User: The target is a YjcQ family protein from Faecalibaculum rodentium: MSKTDLHVIVYKLLRYVYEFNRHGILPDLMNAHDLVPVPERYFNQAVRELSYGGFVRWTFLPCMEITLKGDEFLTENRQMQKARDFLGIEFEARLSGLFIQ

The starting nanobody, numbered sequentially along its chain, is: EVQLVESGGGLVQTGGSLRLSCTASGSILNFFRMGWYRQVPGTQYELVAGIDINDNIDYEDSVKGRFTISRDNAKNTLYLQMNSLKPEDTGMYYCAGLDAETVRMSWGQGTQVTVSS

Structure prediction before any mutation:
Amino acid sequence: MSKTDLHVIVYKLLRYVYEFNRHGILPDLMNAHDLVPVPERYFNQAVRELSYGGFVRWTFLPCMEITLKGDEFLTENRQMQKARDFLGIEFEARLSGLFIQ
Amino acid sequence: EVQLVESGGGLVQTGGSLRLSCTASGSILNFFRMGWYRQVPGTQYELVAGIDINDNIDYEDSVKGRFTISRDNAKNTLYLQMNSLKPEDTGMYYCAGLDAETVRMSWGQGTQVTVSS
């Protein structure tokens, strides 16, 4: 598994959506792309996977909200668990740092 | 890039009805979500009604029970049936959709709705 693996990109994006949502914030596509700085083609494919899979919904253009299916996918899917383990404590610390201000 | 063209706006008296149409240049199934937005001059755009690929529908509170969003996938057309119109419904109405291929918003040109007292 690598940083450019689609599962890793999907995990990062969905995890950011989850964390923003639990803090009462609906992230837009520009903010999300800044947080997951990969080429647009790969970013757009991850967005398609999340939307077509029903893991996010669009409540505020172009803002994202995680669904119950997305929450389950994030925590229980084997590939998402592998992506979390690959990214490790460094990613977890980065996530925590976004909201301490 | 799929283009959107609105029609059906006009002048109507309070209590009247209008039906807005939004015809797409391609398949509307290529949008994650489509919706109708409106802007009264000097205000921000607001979502009036939205529908996603799975037929989940949202309405702004002030239009619930009066407006109905629907789509005809075979005709690539999104509709907004507006009943019991009020002066505060006056504004420019836009059809918009989040294109799944480009992951960008597509907007129509807008159609004016004016509700007189």

All structures and binding effects here are computed predictions, not measurements.

How would the nanobody edits p.Asp58Asn, p.Leu98Met and p.Glu101Ser change the interaction with the target?

Expert: They would weaken predicted binding greatly, so the starting design remains the current lead. In CDR2, Asn58 trades a glancing contact with target Arg57 for packing against Phe60. In CDR3, Met98 keeps target Trp58 and adds Pro62, while Ser101 preserves the backbone hydrogen bond to target Arg48. These contacts do not explain the drop.

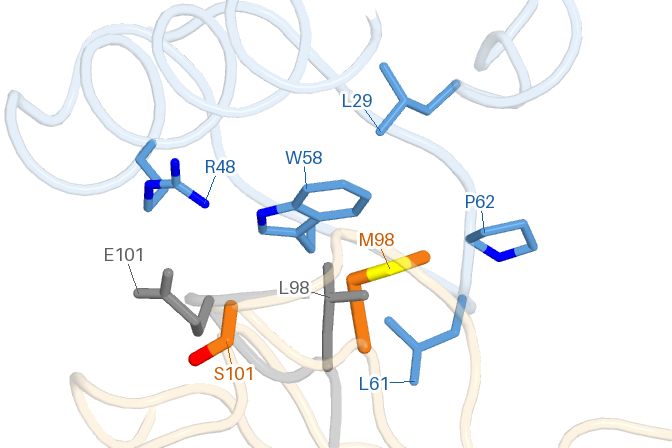
Edits p.Leu98Met and p.Glu101Ser, old side chains gray and new ones orange, with target Arg48, Trp58 and Pro62 in blue. The close-ups each come from a single predicted structure, whose polar contacts are dashed; the discussion ignores those that don't recur across predictions.

User: What do p.Phe32Leu, p.Arg33Asn and p.Met105Phe do to binding?

Expert: Nothing notable; predicted binding holds steady, and the edits are not kept. In CDR1, the smaller Leu32 retains target Ser51 and Tyr52 but gives up Val47, Arg48 and Trp58. Asn33 lacks arginine's hydrogen bond to the target Trp58 backbone, and neither it nor Phe105 holds target Leu61. New contacts from binder Ile53, Asn54 and Leu98 may compensate.

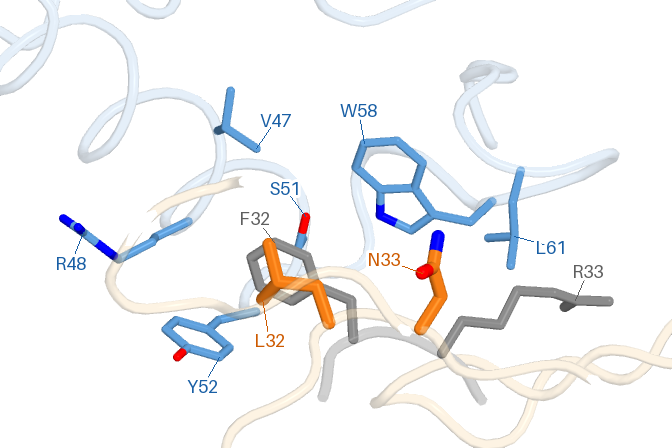
Edits p.Phe32Leu and p.Arg33Asn with target Ser51, Tyr52, Trp58 and Leu61.

User: Do p.Phe32Trp and p.Thr102Tyr leave binding unchanged?

Expert: No, modelled binding goes down sharply. Trp32 meets the same target residues as phenylalanine, while Tyr102 loses threonine's backbone hydrogen bond to target Asn44 and only grazes that helix. The larger rings may shift how the loops sit.

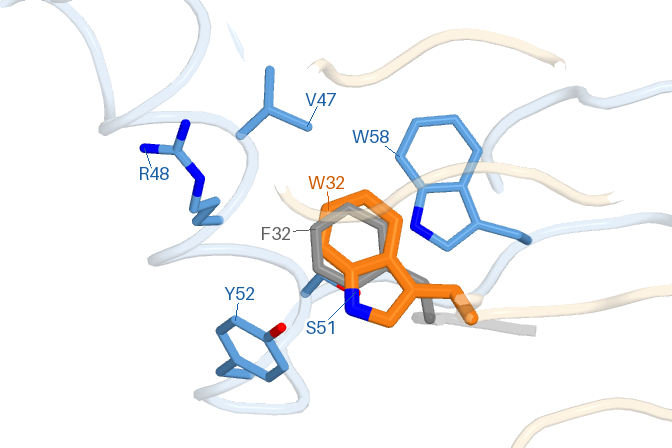
Edit p.Phe32Trp with target Val47, Arg48, Ser51, Tyr52 and Trp58.

User: How would p.Arg33Ser, p.Asp58Lys, p.Ala100Gly and p.Glu101Asp change the interaction?

Expert: They likely wouldn't change predicted binding, and the current lead stays. Ser33 keeps arginine's contacts with target Trp58 and Leu61, and Lys58 rests against target Thr59. Gly100 and Asp101 still hydrogen-bond to target Arg48 through their backbones, which may be why these side chains are tolerated.

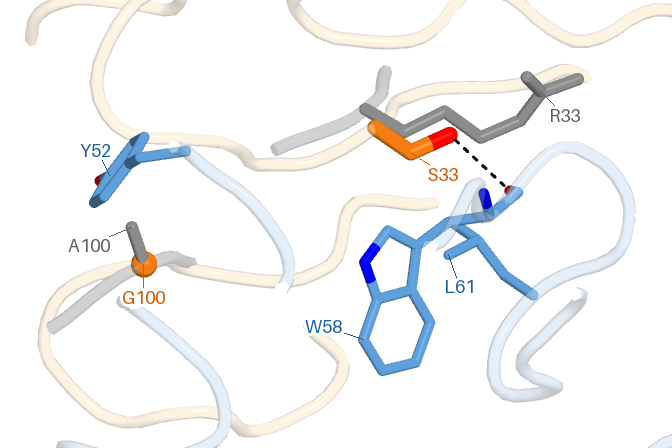
Edits p.Arg33Ser and p.Ala100Gly with target Tyr52, Trp58 and Leu61.

User: What do p.Phe32Trp and p.Thr102Phe do to binding?

Expert: They weaken it severely in the prediction. The variant cannot be placed reliably, so its contacts are unknown. Binder Phe32 already fits against a target helix and Trp58, and Thr102 lies close to target Asn44, so extra bulk could crowd either site.

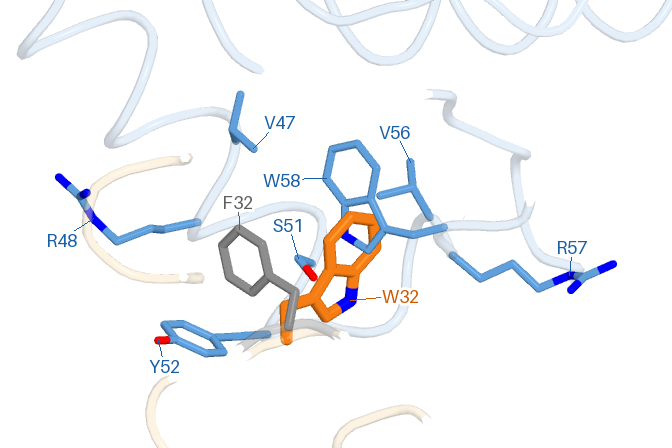
Edit p.Phe32Trp, overlaid on the earlier design's pose, with target Val47, Tyr52 and Trp58.

User: Do p.Phe32Ile and p.Leu98His leave binding unchanged?

Expert: No, computed binding falls steeply, and no dependable pose emerges. Both original side chains lie against target Trp58. Replacing a flat ring with branched isoleucine, and leucine with a more polar histidine, plausibly disrupts that hydrophobic fit.

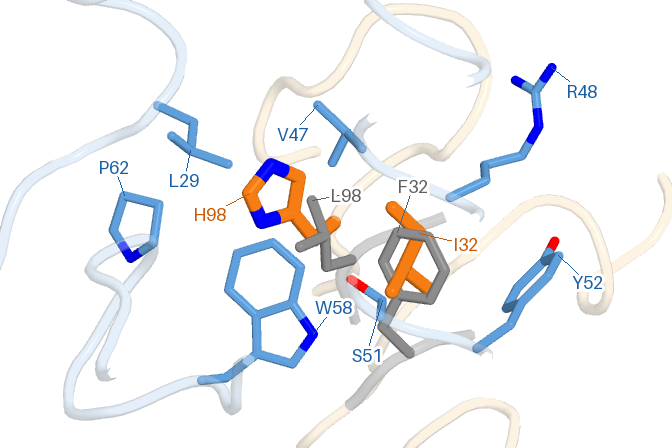
Edits p.Phe32Ile and p.Leu98His with target Leu29, Tyr52 and Trp58.

User: How would p.Phe32Gly, p.Leu98Ile, p.Glu101Ile and p.Met105Leu change the interaction?

Expert: They are predicted to weaken it greatly. The variant's placement is too uncertain to read contacts from. Glycine removes the ring that covers target Val47, Tyr52 and Trp58, a likely cost, though the CDR3 edits may contribute.

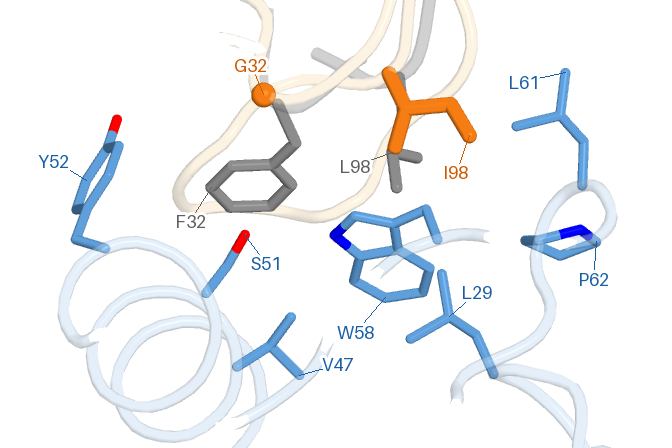
Edits p.Phe32Gly and p.Leu98Ile, overlaid on the earlier design's pose, with target Val47, Tyr52 and Trp58.

User: What do p.Leu98Phe and p.Met105Ser do to binding?

Expert: They make expected binding much weaker, leaving no trustworthy pose. In the current lead, Leu98 meets target Trp58 and Met105 meets target Leu61. Phenylalanine may be too bulky for the first site, and serine too small and polar for the second.

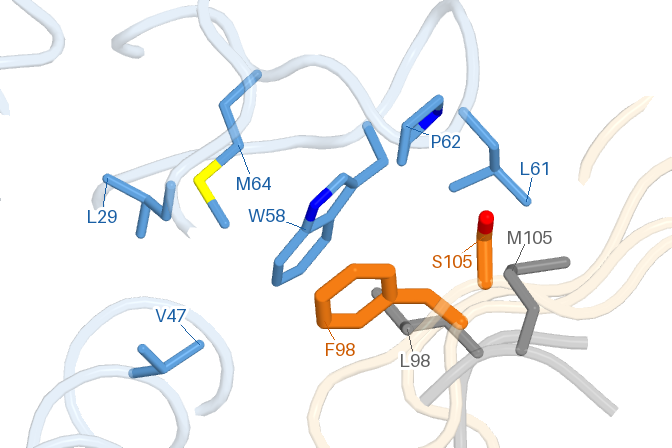
Edits p.Leu98Phe and p.Met105Ser with target Trp58, Leu61 and Pro62.

User: Do p.Met34Ile and p.Asn54His leave binding unchanged?

Expert: No, predicted binding goes up, and this variant becomes the current lead. Binder position 34 has no stable target contact before or after. In CDR2, His54 brushes target Ser51, Tyr52 and Gly54, where asparagine makes no lasting contact. Binder Tyr37 and Met105 also gain packing against target Phe60 and Pro62, respectively. Histidine's longer reach may help, but neither edit is tested alone.

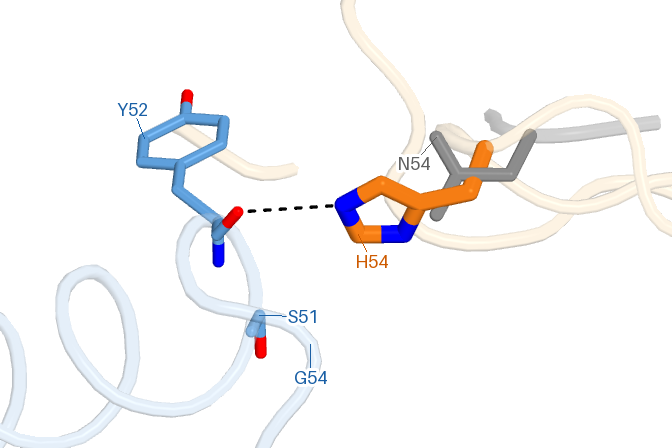
Edit p.Asn54His with target Ser51, Tyr52 and Gly54.

User: How would p.Phe32Val, p.Asp58Ser, p.Leu98Ile and p.Ala100Val change this lead's interaction?

Expert: They would weaken the modelled interaction drastically, with no clear binding arrangement. Serine cannot keep the salt bridge that binder Asp58 makes with target Arg57 in the current lead. Val32 and Ile98, which branch close to the backbone, may also fit poorly around target Trp58.

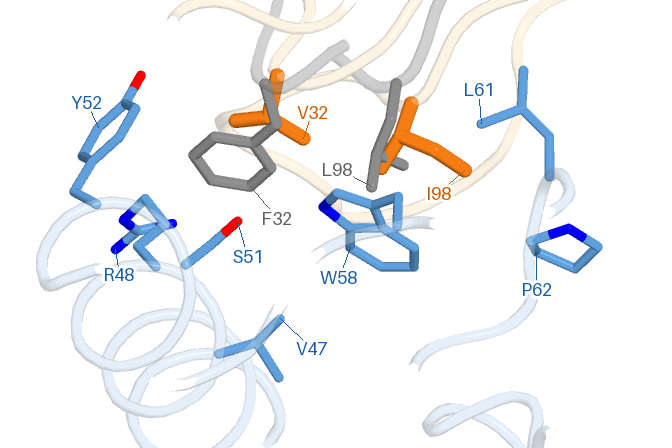
Edits p.Phe32Val and p.Leu98Ile with target Tyr52, Trp58 and Pro62.

User: What do p.Ile53Phe, p.Leu98Glu and p.Val103Ile do to binding?

Expert: They weaken predicted binding by a wide margin. Phe53 keeps the contact with target Tyr52, and Ile103 exchanges target Leu29 for Met30. Glu98 loses target Pro62 and puts a charge against Trp58, probably costly on a nonpolar surface. Binder Tyr37 also lets go of target Phe60.

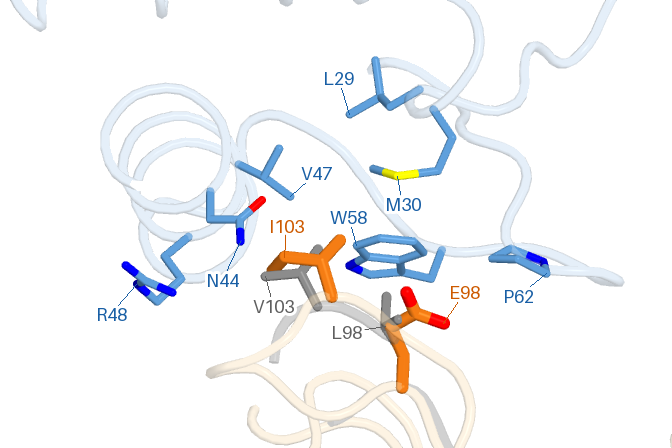
Edits p.Val103Ile and p.Leu98Glu with target Leu29, Met30, Trp58 and Pro62.

User: Do p.Phe32Leu, p.Arg33Leu, p.Arg104Lys and p.Met105Leu leave binding unchanged?

Expert: No, computed binding goes up, making this the current lead. Leu33 stays against target Trp58 and loses a hydrogen bond to its backbone, but removes a positive charge near target Arg57. Relief of that repulsion may outweigh Leu32 losing target Val47 and Arg48, and Lys104 only skimming target Glu40, arginine's salt-bridge partner. Leu105 keeps target Pro62, while binder Asp52 and Asn56 gain packing against target Trp58 and Arg57, respectively.

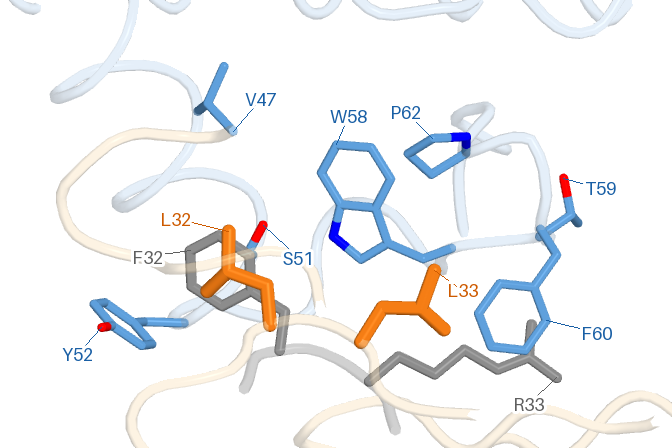
Edits p.Phe32Leu and p.Arg33Leu with target Ser51, Tyr52 and Trp58.

User: How would p.Leu33Phe, p.Ile34Met and p.Asp58Pro change the interaction?

Expert: They would strengthen it in the prediction, and the variant becomes the current lead. Phe33 extends from target Trp58 to Pro62, and Pro58 settles against target Thr59, which aspartate only grazes. The restored Met34 makes no lasting target contact. In the framework, Tyr37 gains a hydrogen bond to the target Phe60 backbone, and Leu47 meets target Thr59. A closer fit along this strand and loop may offset some packing lost by binder Leu32, Asp52 and Leu98.

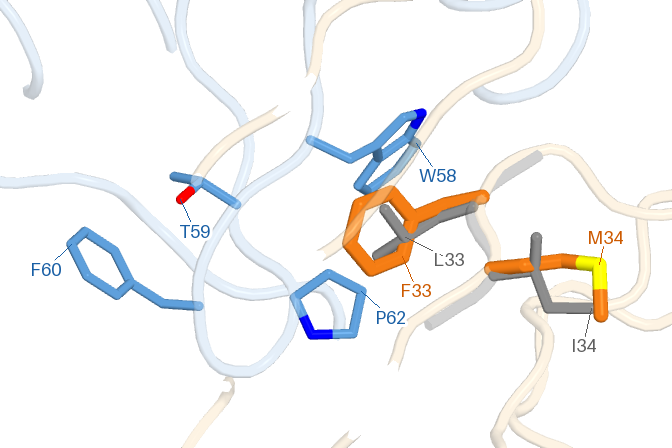
Edits p.Leu33Phe and p.Ile34Met with target Trp58, Thr59, Phe60 and Pro62.

User: What do p.His54Ser and p.Asn56Gln do to binding?

Expert: They weaken modelled binding, so the current lead stays. Its His54 hydrogen-bonds to the backbones of target Ser51, Tyr52 and Gly54, around the end of a helix. Serine loses those bonds, probably for lack of reach, and Gln56 gives up asparagine's contact with target Arg57.

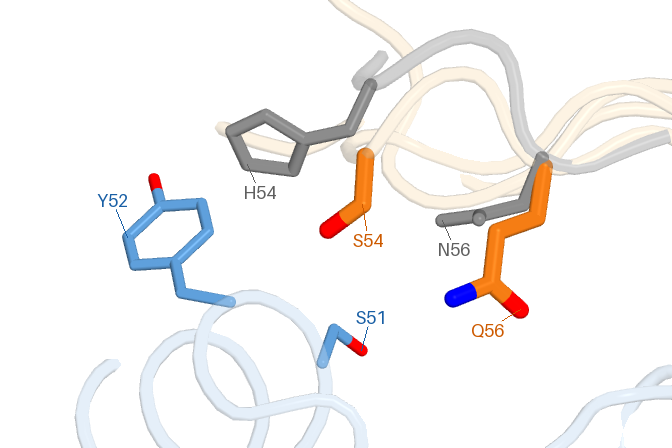
Edits p.His54Ser and p.Asn56Gln, the old binder overlaid on the new pose, with target Ser51 and Tyr52.

User: Do p.Phe33Asn, p.Pro58Arg and p.Leu98Val leave binding unchanged?

Expert: No, expected binding goes far down. Arg58 adds a salt bridge to target Glu65, but Asn33 loses target Pro62 and the shorter Val98 loses target Leu29. Hydrogen bonds to target Phe60 and Gly54 also disappear. The new charge pair apparently cannot repay those losses.

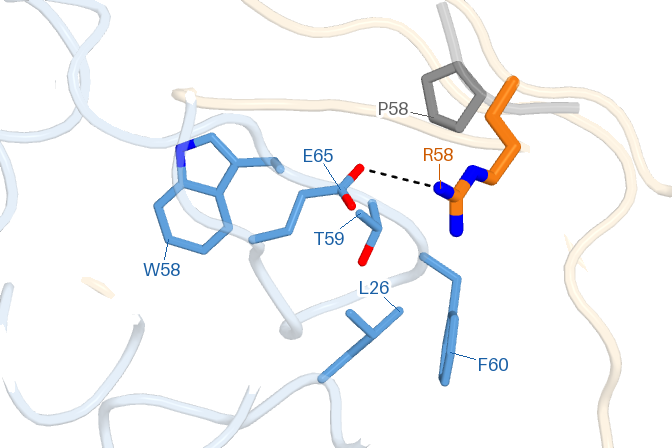
Edit p.Pro58Arg with target Thr59, Phe60 and Glu65.

User: How would p.Asp52Gln, p.His54Asn and p.Glu101Gly change the interaction?

Expert: They would greatly weaken the computed interaction. Gln52 gains a hydrogen bond to the target Val56 backbone, but of histidine's bonds, Asn54 keeps only the one to target Tyr52. Binder Tyr37 and Leu47 also lose their contacts with target Phe60. Gly101 still bonds to target Arg48, though it may loosen CDR3.

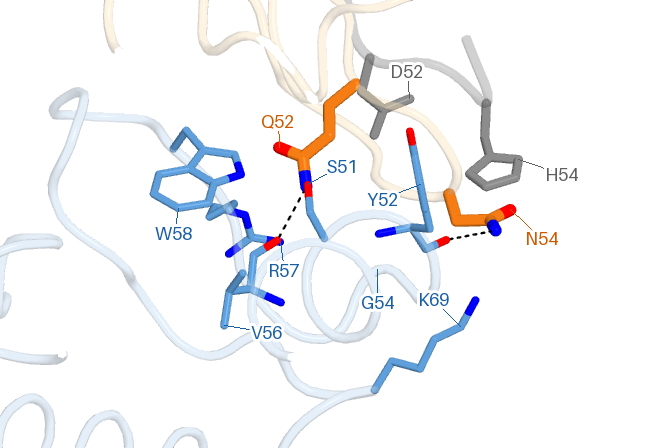
Edits p.His54Asn and p.Asp52Gln, the old binder overlaid on the new pose, with target Ser51, Tyr52, Gly54 and Val56.

User: What do p.Leu32Val and p.Asn56Ser do to binding?

Expert: They reduce predicted binding sharply. Val32 still meets target Ser51 and Tyr52, and Ser56 still meets target Arg57. Binder Lys104 loses the salt bridge it makes with target Glu40 in the current lead, but contacts at the edited sites leave so large a drop unexplained.

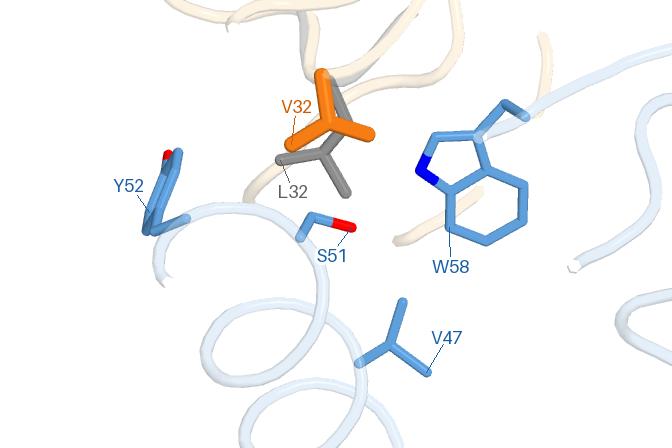
Edit p.Leu32Val with target Val47, Ser51, Tyr52 and Trp58.

User: Do p.Asp52Ala and p.Pro58Val leave binding unchanged?

Expert: No, modelled binding drops heavily. Ala52 removes a negative charge near target Arg57, and Val58 loses proline's packing against target Thr59. Binder His54 also parts from target Gly54, suggesting that CDR2 sits differently.

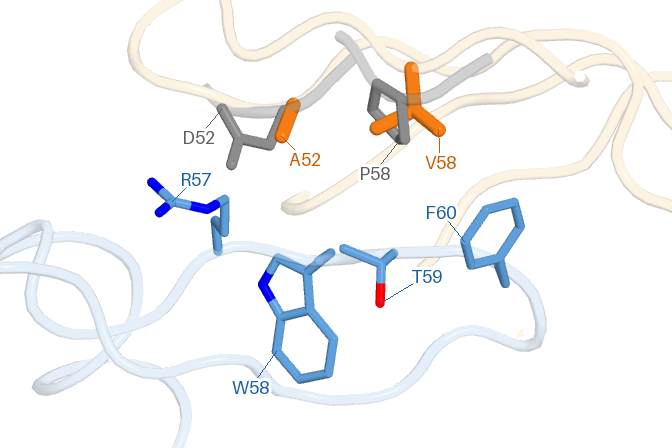
Edits p.Pro58Val and p.Asp52Ala with target Arg57, Trp58 and Thr59.

User: Which design is best overall?

Expert: The current lead, carrying p.Phe32Leu, p.Arg33Phe, p.Asn54His, p.Asp58Pro, p.Arg104Lys and p.Met105Leu. It is predicted to bind far better than the start, with a confidently modelled interface.

Its sequence is: EVQLVESGGGLVQTGGSLRLSCTASGSILNFLFMGWYRQVPGTQYELVAGIDIHDNIPYEDSVKGRFTISRDNAKNTLYLQMNSLKPEDTGMYYCAGLDAETVKLSWGQGTQVTVSS

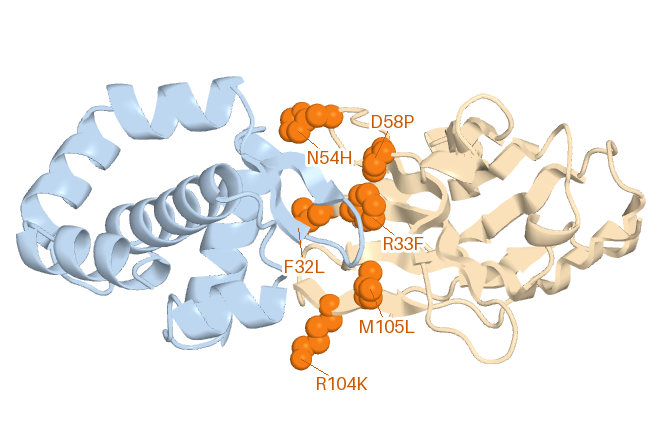
The whole final complex, target pale blue and binder pale orange, with side chains that differ from the start as orange spheres.

User: What does this target want from a binder?

Expert: The predictions favor hydrophobic cover over target Leu29, Trp58 and Pro62, supplied by an aromatic ring at binder position 33 and leucines at 98 and 105. Beside them, binder Pro58 and Leu47 rest against target Thr59, and Tyr37 bonds to the target Phe60 backbone.

Along the target helix, they favor nonpolar binder Leu32 and Ile53 against target Tyr52, with His54 hydrogen-bonding to the nearby backbone. The backbone of binder residues 100 to 102 holds target Asn44 and Arg48, Val103 adds packing, and a positive side chain at 104 pairs with target Glu40.

Because the edits come in groups, individual preferences remain inferences. Still, the predictions favor keeping binder Leu98 and His54, using only leucine or phenylalanine at 32, and avoiding large rings at 102 or a positive charge at 33 near target Arg57.